The target is a bacterial protein of the GrpB family. Its site spans helices, strands and loops, and the binder is a largely helical, 64-residue minibinder. All structures and outcomes here are computed by structure prediction rather than measured.

Target sequence: MGKTVRVVAYDASWPDVFEQLRAMLWPAVHHVARRIEHVGSTSVPGLAAKPVIDIDIVVADDLPMRTVIEPLAAIGYVHRGNLGIVGREAFRSPVGLPAHHLYVCAEGSMALANHLAVREHLRAHADTAARYGALKQQLAREFPHDIDRYVAGKTDLLLEVLRLAGFPKDQLEAIERANRGHGAVNVATRD

Starting binder: SEEEEREREIKRLVKRWNRLFKLLMAGKITPEQYEEFAEVDRKLQEYKDEDDPNEREQFYGLPF

Computed backbone of the complex, before any changes:
């Protein structure tokens, strides 16, 4: 037991767990959501991952946020704000559901674009996905009690993937700061 | 023991959570029951967070 970072081999049930969660979410948000995306490492077949399903509910970029916050609250999700990442709102999931992180992302946001770009790249490049899975398992063994160092250690590979996908340098720098923490000077927000 | 008391409290909260969540999903929860559900969920989340570093991951920009 204990407070450890666990990275496990890809579990073929993860797409079904996502679909179970999607089917529960859709009736609550269908009036405002464009779609619900399976993102994160569990969305990449064969990729070792922490066993937590990552979900993006995609909404129009001008949607008033309360129109998605309220129906999610009605089924037990607690809004956490953007947690410093513009264009993405995070939610705490009801504790009794399969482990998942829920996000609401605006269409056209950098946050959504980088989720989809990493997913599509790793789905298309099994050798890169395998290298990334091995790196994550190594980092979890090396830093089993330090999620911040774990996230910092995987950031260079993720930035390489995004650079190959054509992301501009200023966006790559913002992602690096979010993943590795900013020094003492400034954190720019993108409203 | 304290561990045994903690385990009994968690089991009690999970049982109550399940009953309240069924009412929530059926659209039959009262405002008082919703407040109880939110408190039970929050308490269970606190126990989960003590044992699970994954909850900090939402502070980071890439869920990969």
């Amino acid at each position: 037991m204990g407070k450890t970072v666990r990275v496990v081999a890809y579990d073929a049930s993860w797409p079904d767990v996502f679909e179970q969660l999607r089917a529960m979410l859709w009736p609550a948000v269908h009036h405002v959501a464009r779609r619900i995306e399976h993102v994160g490492s569990t969305s990449v077949p064969g990729l070792a991952a922490k066993p937590v399903i990552d979900i993006d509910i995609v909404v129009a970029d001008d949607l008033p946020m309360r129109t998605v916050i309220e129906p999610l609250a009605a089924i037990g999700y607690v809004h956490r704000g953007n947690l410093g990442i513009v264009g993405r709102e995070a939610f705490r999931s009801p504790v009794g559901l399969p482990a998942h992180h829920l996000y609401v992302c605006a269409e056209g946001s950098m946050a959504l674009a980088n989720h989809l770009a990493v997913r599509e790249h790793l789905r298309a490049h099994a050798d890169t996905a395998a290298r990334y899975g091995a790196l994550k398992q190594q980092l979890a063994r090396e830093f089993p009690h330090d999620i911040d160092r774990y996230v910092a250690g995987k950031t260079d590979l993720l930035l390489e993937v995004l650079r190959l996908a054509g992301f501009p340098k200023d966006q790559l720098e913002a992602i690096e700061r979010a993943n590795r923490g900013h020094g003492a000077v400034n954190v720019a927000t993108r409203d | 023991s304290e561990e045994e008391e903690r385990e009994r409290e968690i089991k009690r909260l999970v049982k109550r959570w399940n009953r309240l969540f069924k009412l929530l999903m059926a659209g039959k929860i009262t405002p008082e029951q919703y407040e109880e559900f939110a408190e039970v969920d929050r308490k269970l989340q606190e126990y989960k967070d003590e044992d699970d570093p994954n909850e900090r991951e939402q502070f980071y920009g890439l869920p990969f």

Mutated residues belong to the binder, and the residues they contact belong to the target.

Step 1 puts phenylalanine in place of Tyr60, a loop residue that hydrogen-bonds to Asp148 and Arg88 and lies against Val151 and Asn179. Predicted affinity stays put, and the starting binder remains the working design. Phe60 only grazes Ile85 and Val185, so the tyrosine's contacts seem dispensable here.

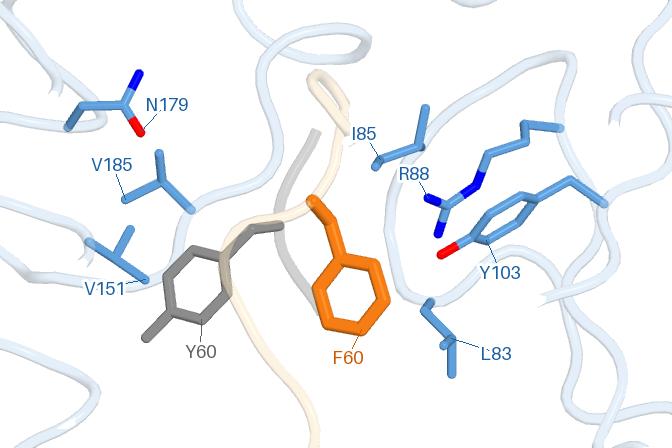
Phenylalanine (orange) in place of Tyr60 (gray), with target residues in blue, including Arg88, Val151 and Asn179. Here and below, any dashes link polar atoms that lie close in one sampled model; only those that persist from model to model count as bonds in the text.

Step 2 puts alanine in place of Gln45, which touches Arg92 from helix 2, and glutamate in place of Gln58, which hydrogen-bonds to Arg80, Arg88 and Phe91 from helix 3. The pair should tighten binding and enters the working design. Ala45 still touches Arg92, while Glu58 meets Lys50 and forms a salt bridge with Lys154. An acid plausibly suits these basic surroundings, though neither mutation is tested alone.

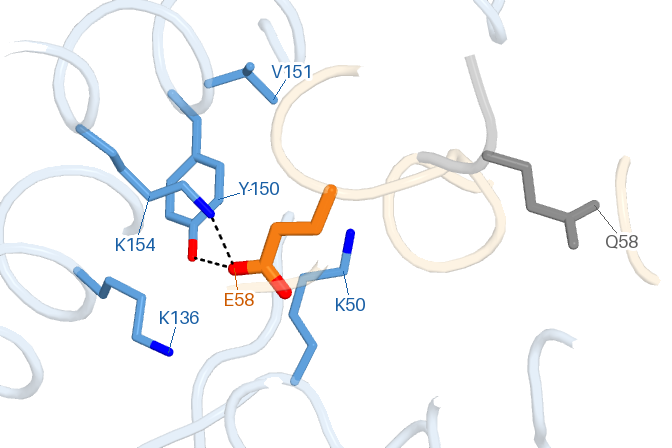
Glutamate in place of Gln58, old binder overlaid on the new pose, with target Lys50 and Lys154.

Step 3 puts leucine in place of Phe59, lysine in place of Tyr60 and glutamine in place of Pro63. The old residues now touch, respectively, Thr155, Leu158 and Asn179; Val185; and Gly40, Ser41, Asp54 and His115. This binder is expected to bind as tightly as the working design and is set aside. The pose shifts and Leu59 makes little contact, but Lys60 pairs with Asp148 and Gln63 hydrogen-bonds to Arg88, perhaps compensating.

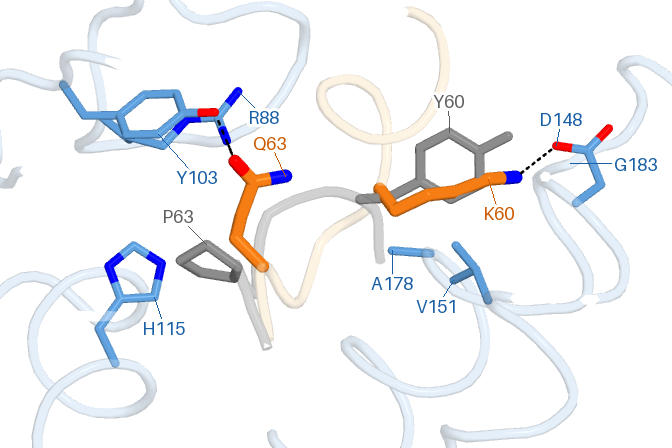
Glutamine in place of Pro63 and lysine in place of Tyr60, with target Arg88, Tyr103 and Asp148.

Step 4 puts leucine in place of Asp41, which pairs with Arg92 and bonds to Val95; tyrosine in place of Glu57, which pairs with Arg88; and alanine in place of Gly61, whose backbone bonds to His115. The result is a probable improvement, and all three are kept. In a shifted pose, Leu41 nestles among Met24, Ile75, Pro94 and Leu97. Tyr57 lies against Lys50, His101, Ile147, Tyr150 and Val151 and hydrogen-bonds to Lys154, while Ala61 reaches Ile175. Added nonpolar contact likely outweighs the lost salt bridges, although each mutation's share is unknown.

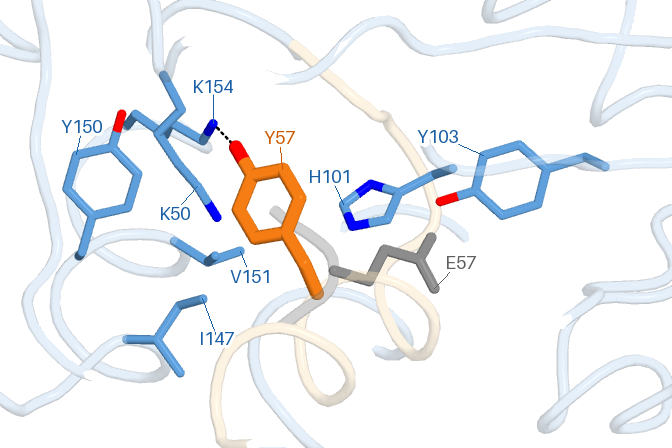
Tyrosine in place of Glu57, with target Lys50, Ile147, Tyr150 and Lys154.

Step 5 puts leucine in place of Ile10, arginine in place of Leu44 and tyrosine in place of Pro53. The first two old residues touch Val95, Leu44 also through a backbone hydrogen bond, and Pro53 touches Lys3. The variant likely ranks far below the working design and is dropped. Tyr53 adds Val5 and Ile147, but Leu10 loses steady contact and Arg44 lacks the backbone bond. A loosened hold on the Val95 loop is one possible cause.

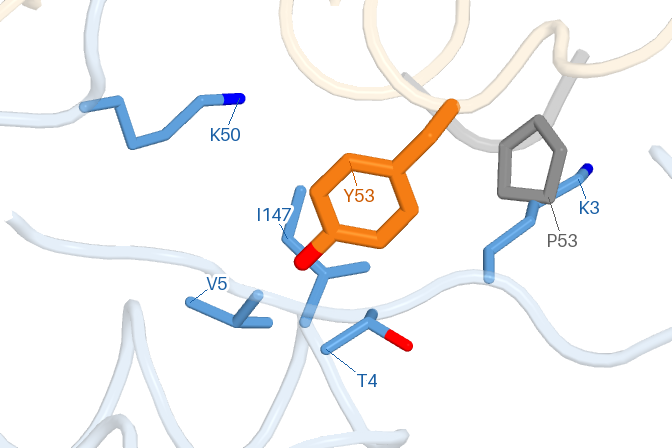
Tyrosine in place of Pro53, with target Lys3, Val5 and Ile147.

Step 6 puts methionine in place of Leu41, in its nonpolar patch; serine in place of Glu50, which has no steady contact; and methionine in place of Leu62, which touches Asn114, Leu158, Leu162 and Ile175. Affinity will probably hold level, and none is kept. Both methionines retain most of the leucines' partners, suggesting that either greasy side chain serves.

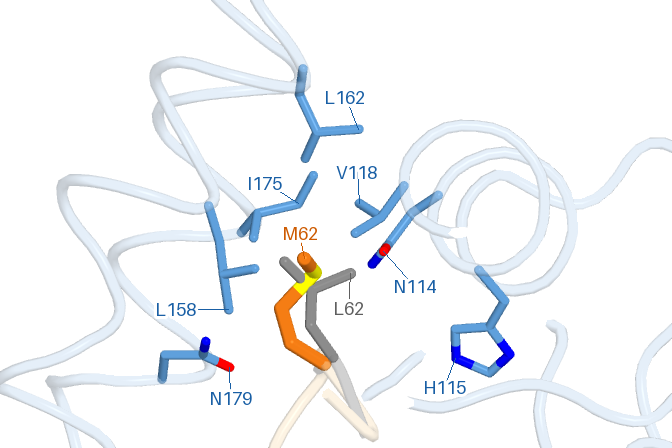
Methionine in place of Leu62, with target Asn114, Leu158 and Ile175.

Step 7 puts lysine in place of Val14, which touches Gly96 from helix 1, and valine in place of Ala61, beside Ile175. These mutations should make binding much weaker and are discarded. Lys14 still touches Gly96 and Val61 adds Ile85 and Ala178, so the contacts do not explain the loss. Charge at 14 or branching at 61 may be responsible.

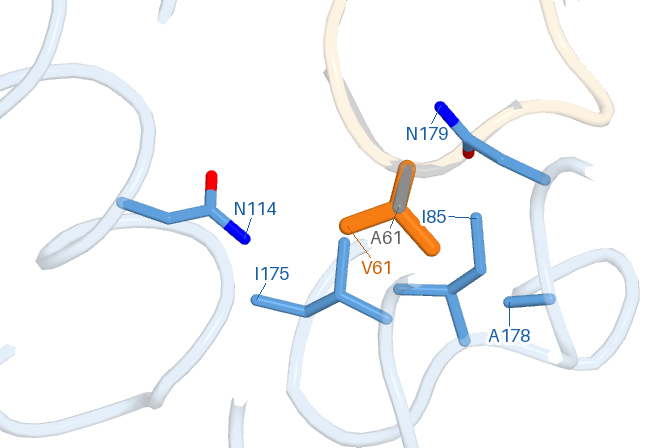
Valine in place of Ala61, with target Ile85, Ile175 and Ala178.

Step 8 puts methionine in place of Lys48, a loop residue against Arg92, and phenylalanine in place of Tyr60, which has regained its original contacts. The binder is predicted to bind less tightly, so the working design stands. Met48 adds Val78 and Ser93, while Phe60 loses Asp148 and Asn179. Since phenylalanine was neutral in step 1, the cost may come from Met48, or the hydroxyl may matter only in the newer pose.

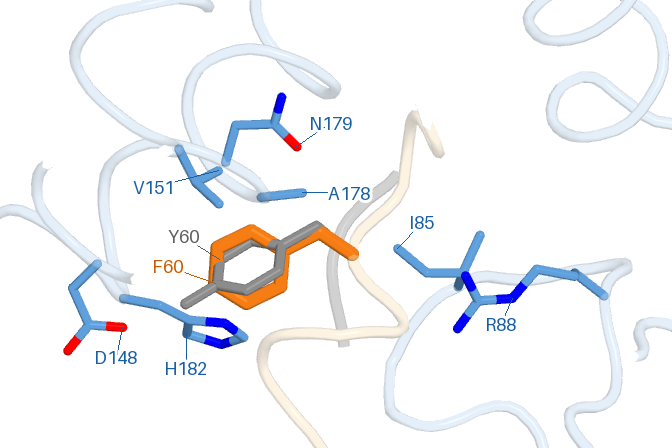
Phenylalanine in place of Tyr60, with target Asp148, Val151 and His182.

Step 9 puts lysine in place of Arg56, which touches Ile147 and Val187 and pairs with Asp148. This is a probable wash and is not adopted. Lys56 keeps only Ile147, so the salt bridge appears to add little.

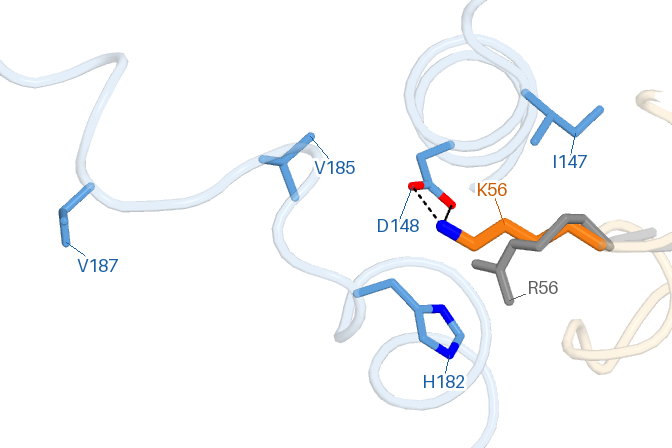
Lysine in place of Arg56, with target Ile147, Asp148 and Val187.

Step 10 puts arginine in place of Lys48, next to Arg92. The variant likely ranks alongside the working design, which is unchanged. Arg48 sits near the like charge of Arg92, probably much as the lysine does.

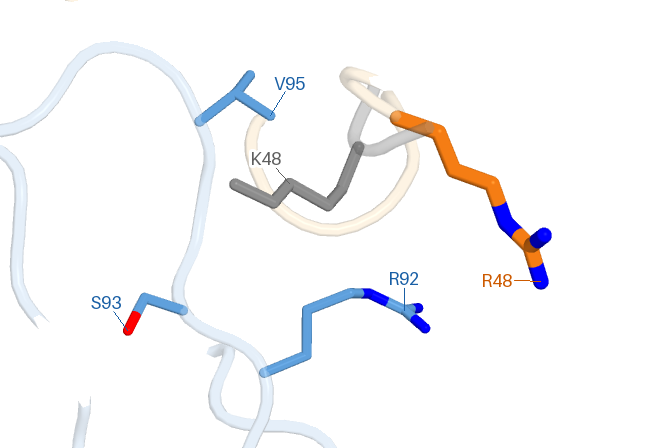
Arginine in place of Lys48, with target Arg92, Ser93 and Val95.

Step 11 puts methionine in place of Phe21, which rests on Gln20 and Met24 from helix 1. Affinity will probably increase, and the mutation joins the working design. Met21 keeps both partners, while binder Trp17 gains Pro98 and binder Leu24 gains Ala23 and Met24. The slimmer, flexible side chain may let the helix settle better.

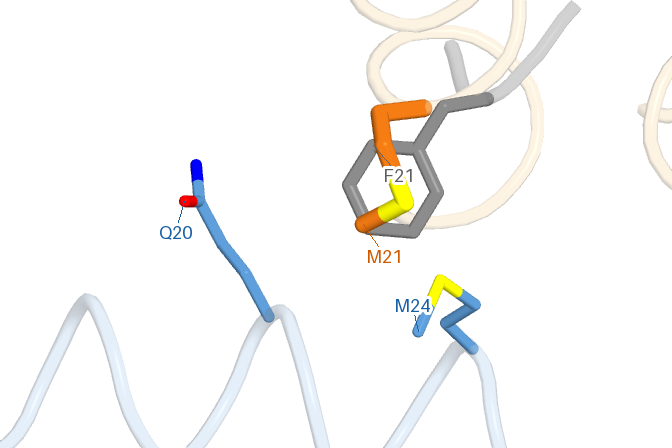
Methionine in place of Phe21, with target Gln20 and Met24.

Step 12 puts lysine in place of Asn18, a helix 1 residue without a steady partner. It should make no difference to binding and is left out. Lys18 also makes no lasting contact, which likely explains the tolerance.

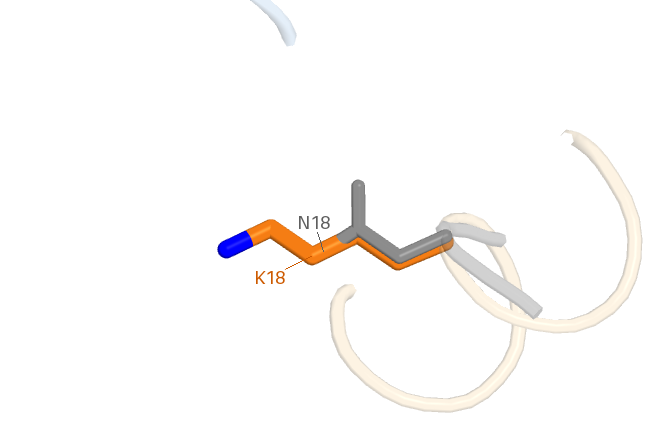
Lysine in place of Asn18, with no target residue close enough to draw.

Step 13 puts lysine in place of both Arg56, paired with Asp148, and Phe59, now against Leu83, His182, Val187 and Ala188. The binder is expected to bind about as tightly as before, and neither mutation is retained. Lys59 takes over the salt bridge to Asp148, perhaps offsetting the lost ring.

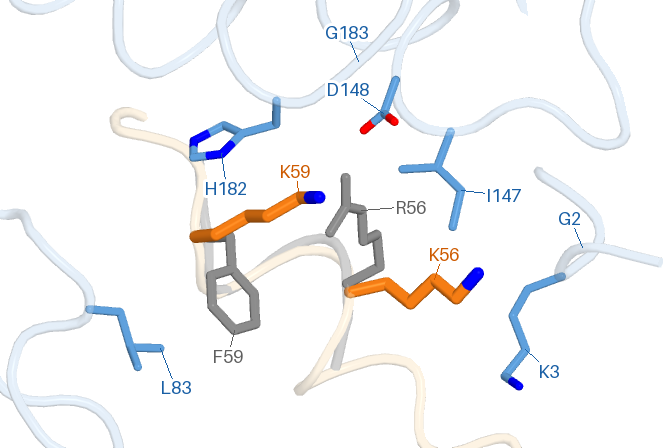
Lysine in place of Phe59 and Arg56, with target Leu83, Asp148 and His182.

Step 14 puts lysine in place of Met25, which touches Glu19 and Gln20, and serine in place of Pro63, still seated at Gly40, Ser41, Asp54 and His115. The pair is a probable wash and is not carried forward. Lys25 meets Ala23, and Ser63 only brushes Tyr103 and Lys154. As in step 3, the proline seems replaceable despite its contacts.

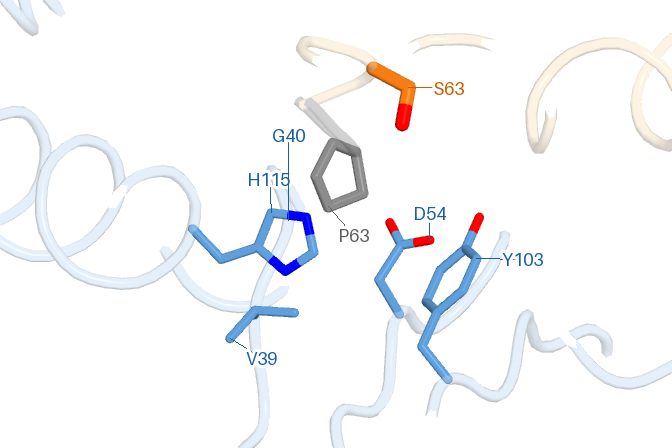
Serine in place of Pro63, with target Gly40, Asp54 and His115.

Step 15 puts glutamate in place of Arg16, which has no steady contact; glycine in place of Pro53, which grazes Lys3 and Ile147; and lysine in place of Arg56, beside Ile147 and Asp148. The variant likely ranks level with the working design and is set aside. Glu16 and Gly53 make no lasting contact and Lys56 keeps both partners, so little appears to be lost.

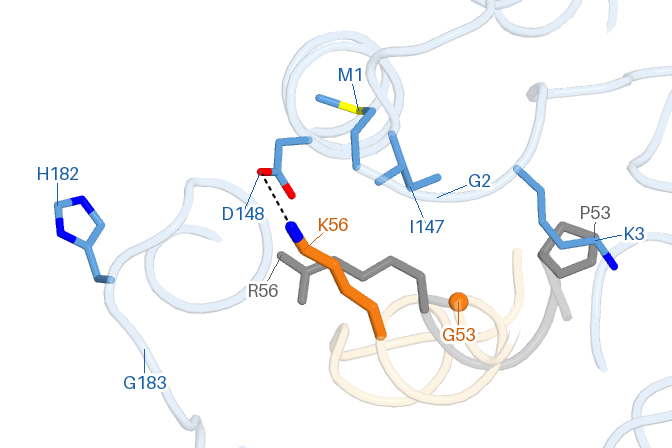
Lysine in place of Arg56 and glycine in place of Pro53, with target Lys3, Ile147 and Asp148.

Step 16 puts phenylalanine in place of Tyr47, a loop residue against Val95. Predicted affinity is unchanged, and the tyrosine stays. Phe47 makes the same contact, suggesting the hydroxyl is unnecessary.

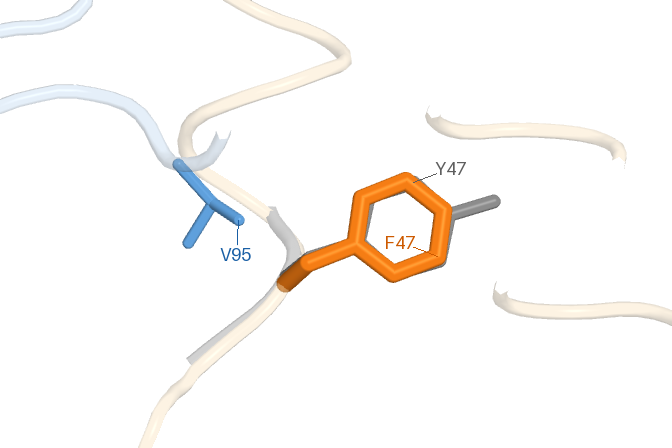
Phenylalanine in place of Tyr47, with target Val95.

Step 17 puts tryptophan in place of Leu44, on Val95; asparagine in place of Asp51, which has no steady contact; and serine in place of Phe64, whose ring sits among Gly40, Ser41, His115, Val118, Arg119, Leu122 and Leu158. The set should weaken binding and is dropped. Trp44 spreads from Pro94 to Leu97 but lacks the backbone bond, and Asn51 finds no partner. Ser64 hydrogen-bonds to Ser41, Lys50 and Lys154 but vacates the pocket. That loss is a plausible cause, though Trp44 may contribute.

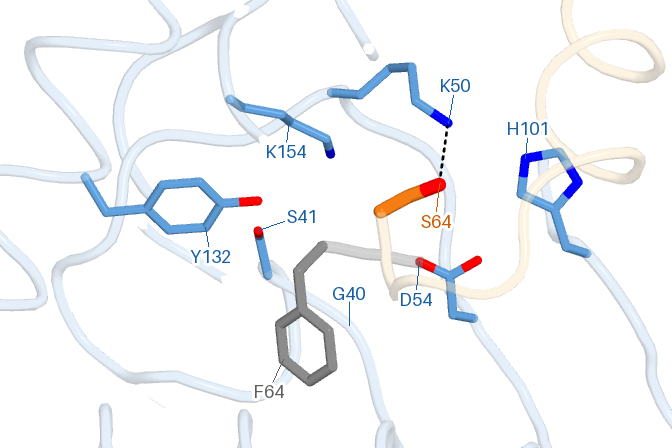
Serine in place of Phe64, with target Ser41, Lys50 and Lys154.

The best design is the one from step 11, carrying Met21, Leu41, Ala45, Tyr57, Glu58 and Ala61. It is predicted to bind far better than the starting binder, with a confidently modelled interface.

Final binder: SEEEEREREIKRLVKRWNRLMKLLMAGKITPEQYEEFAEVLRKLAEYKDEDDPNERYEFYALPF

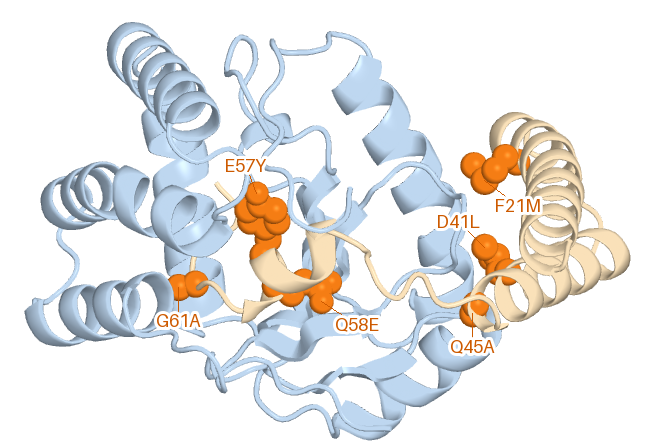
The final complex, target pale blue and binder pale orange, with side chains that differ from the start as orange spheres.

The predictions favor a binder that holds two regions. In the first, helices 1 and 2 cover target Gln20, Met24, Ile75 and the loop from Pro94 to Pro98 with nonpolar side chains: leucine or methionine at 41, methionine over phenylalanine at 21, and the unchanged Ile10, Val14, Trp17 and Leu44.

In the second, helix 3 and the tail supply tyrosine at 57 against target Ile147, Tyr150 and Val151, and an acid at 58, which finally pairs with target Arg80. Alanine at 61, leucine or methionine at 62 and a pocket-filling phenylalanine at 64 complete the favored set. Binder positions 16, 18, 25, 47, 50, 56, 59 and 63 tolerate the substitutions tried.

The predictions most strongly disfavor lysine at 14 with valine at 61, and arginine at 44 with leucine at 10 and tyrosine at 53. They also disfavor methionine at 48 with phenylalanine at 60, and the set containing tryptophan at 44 and serine at 64. These warnings apply to the combinations, since no single mutation is isolated as the cause.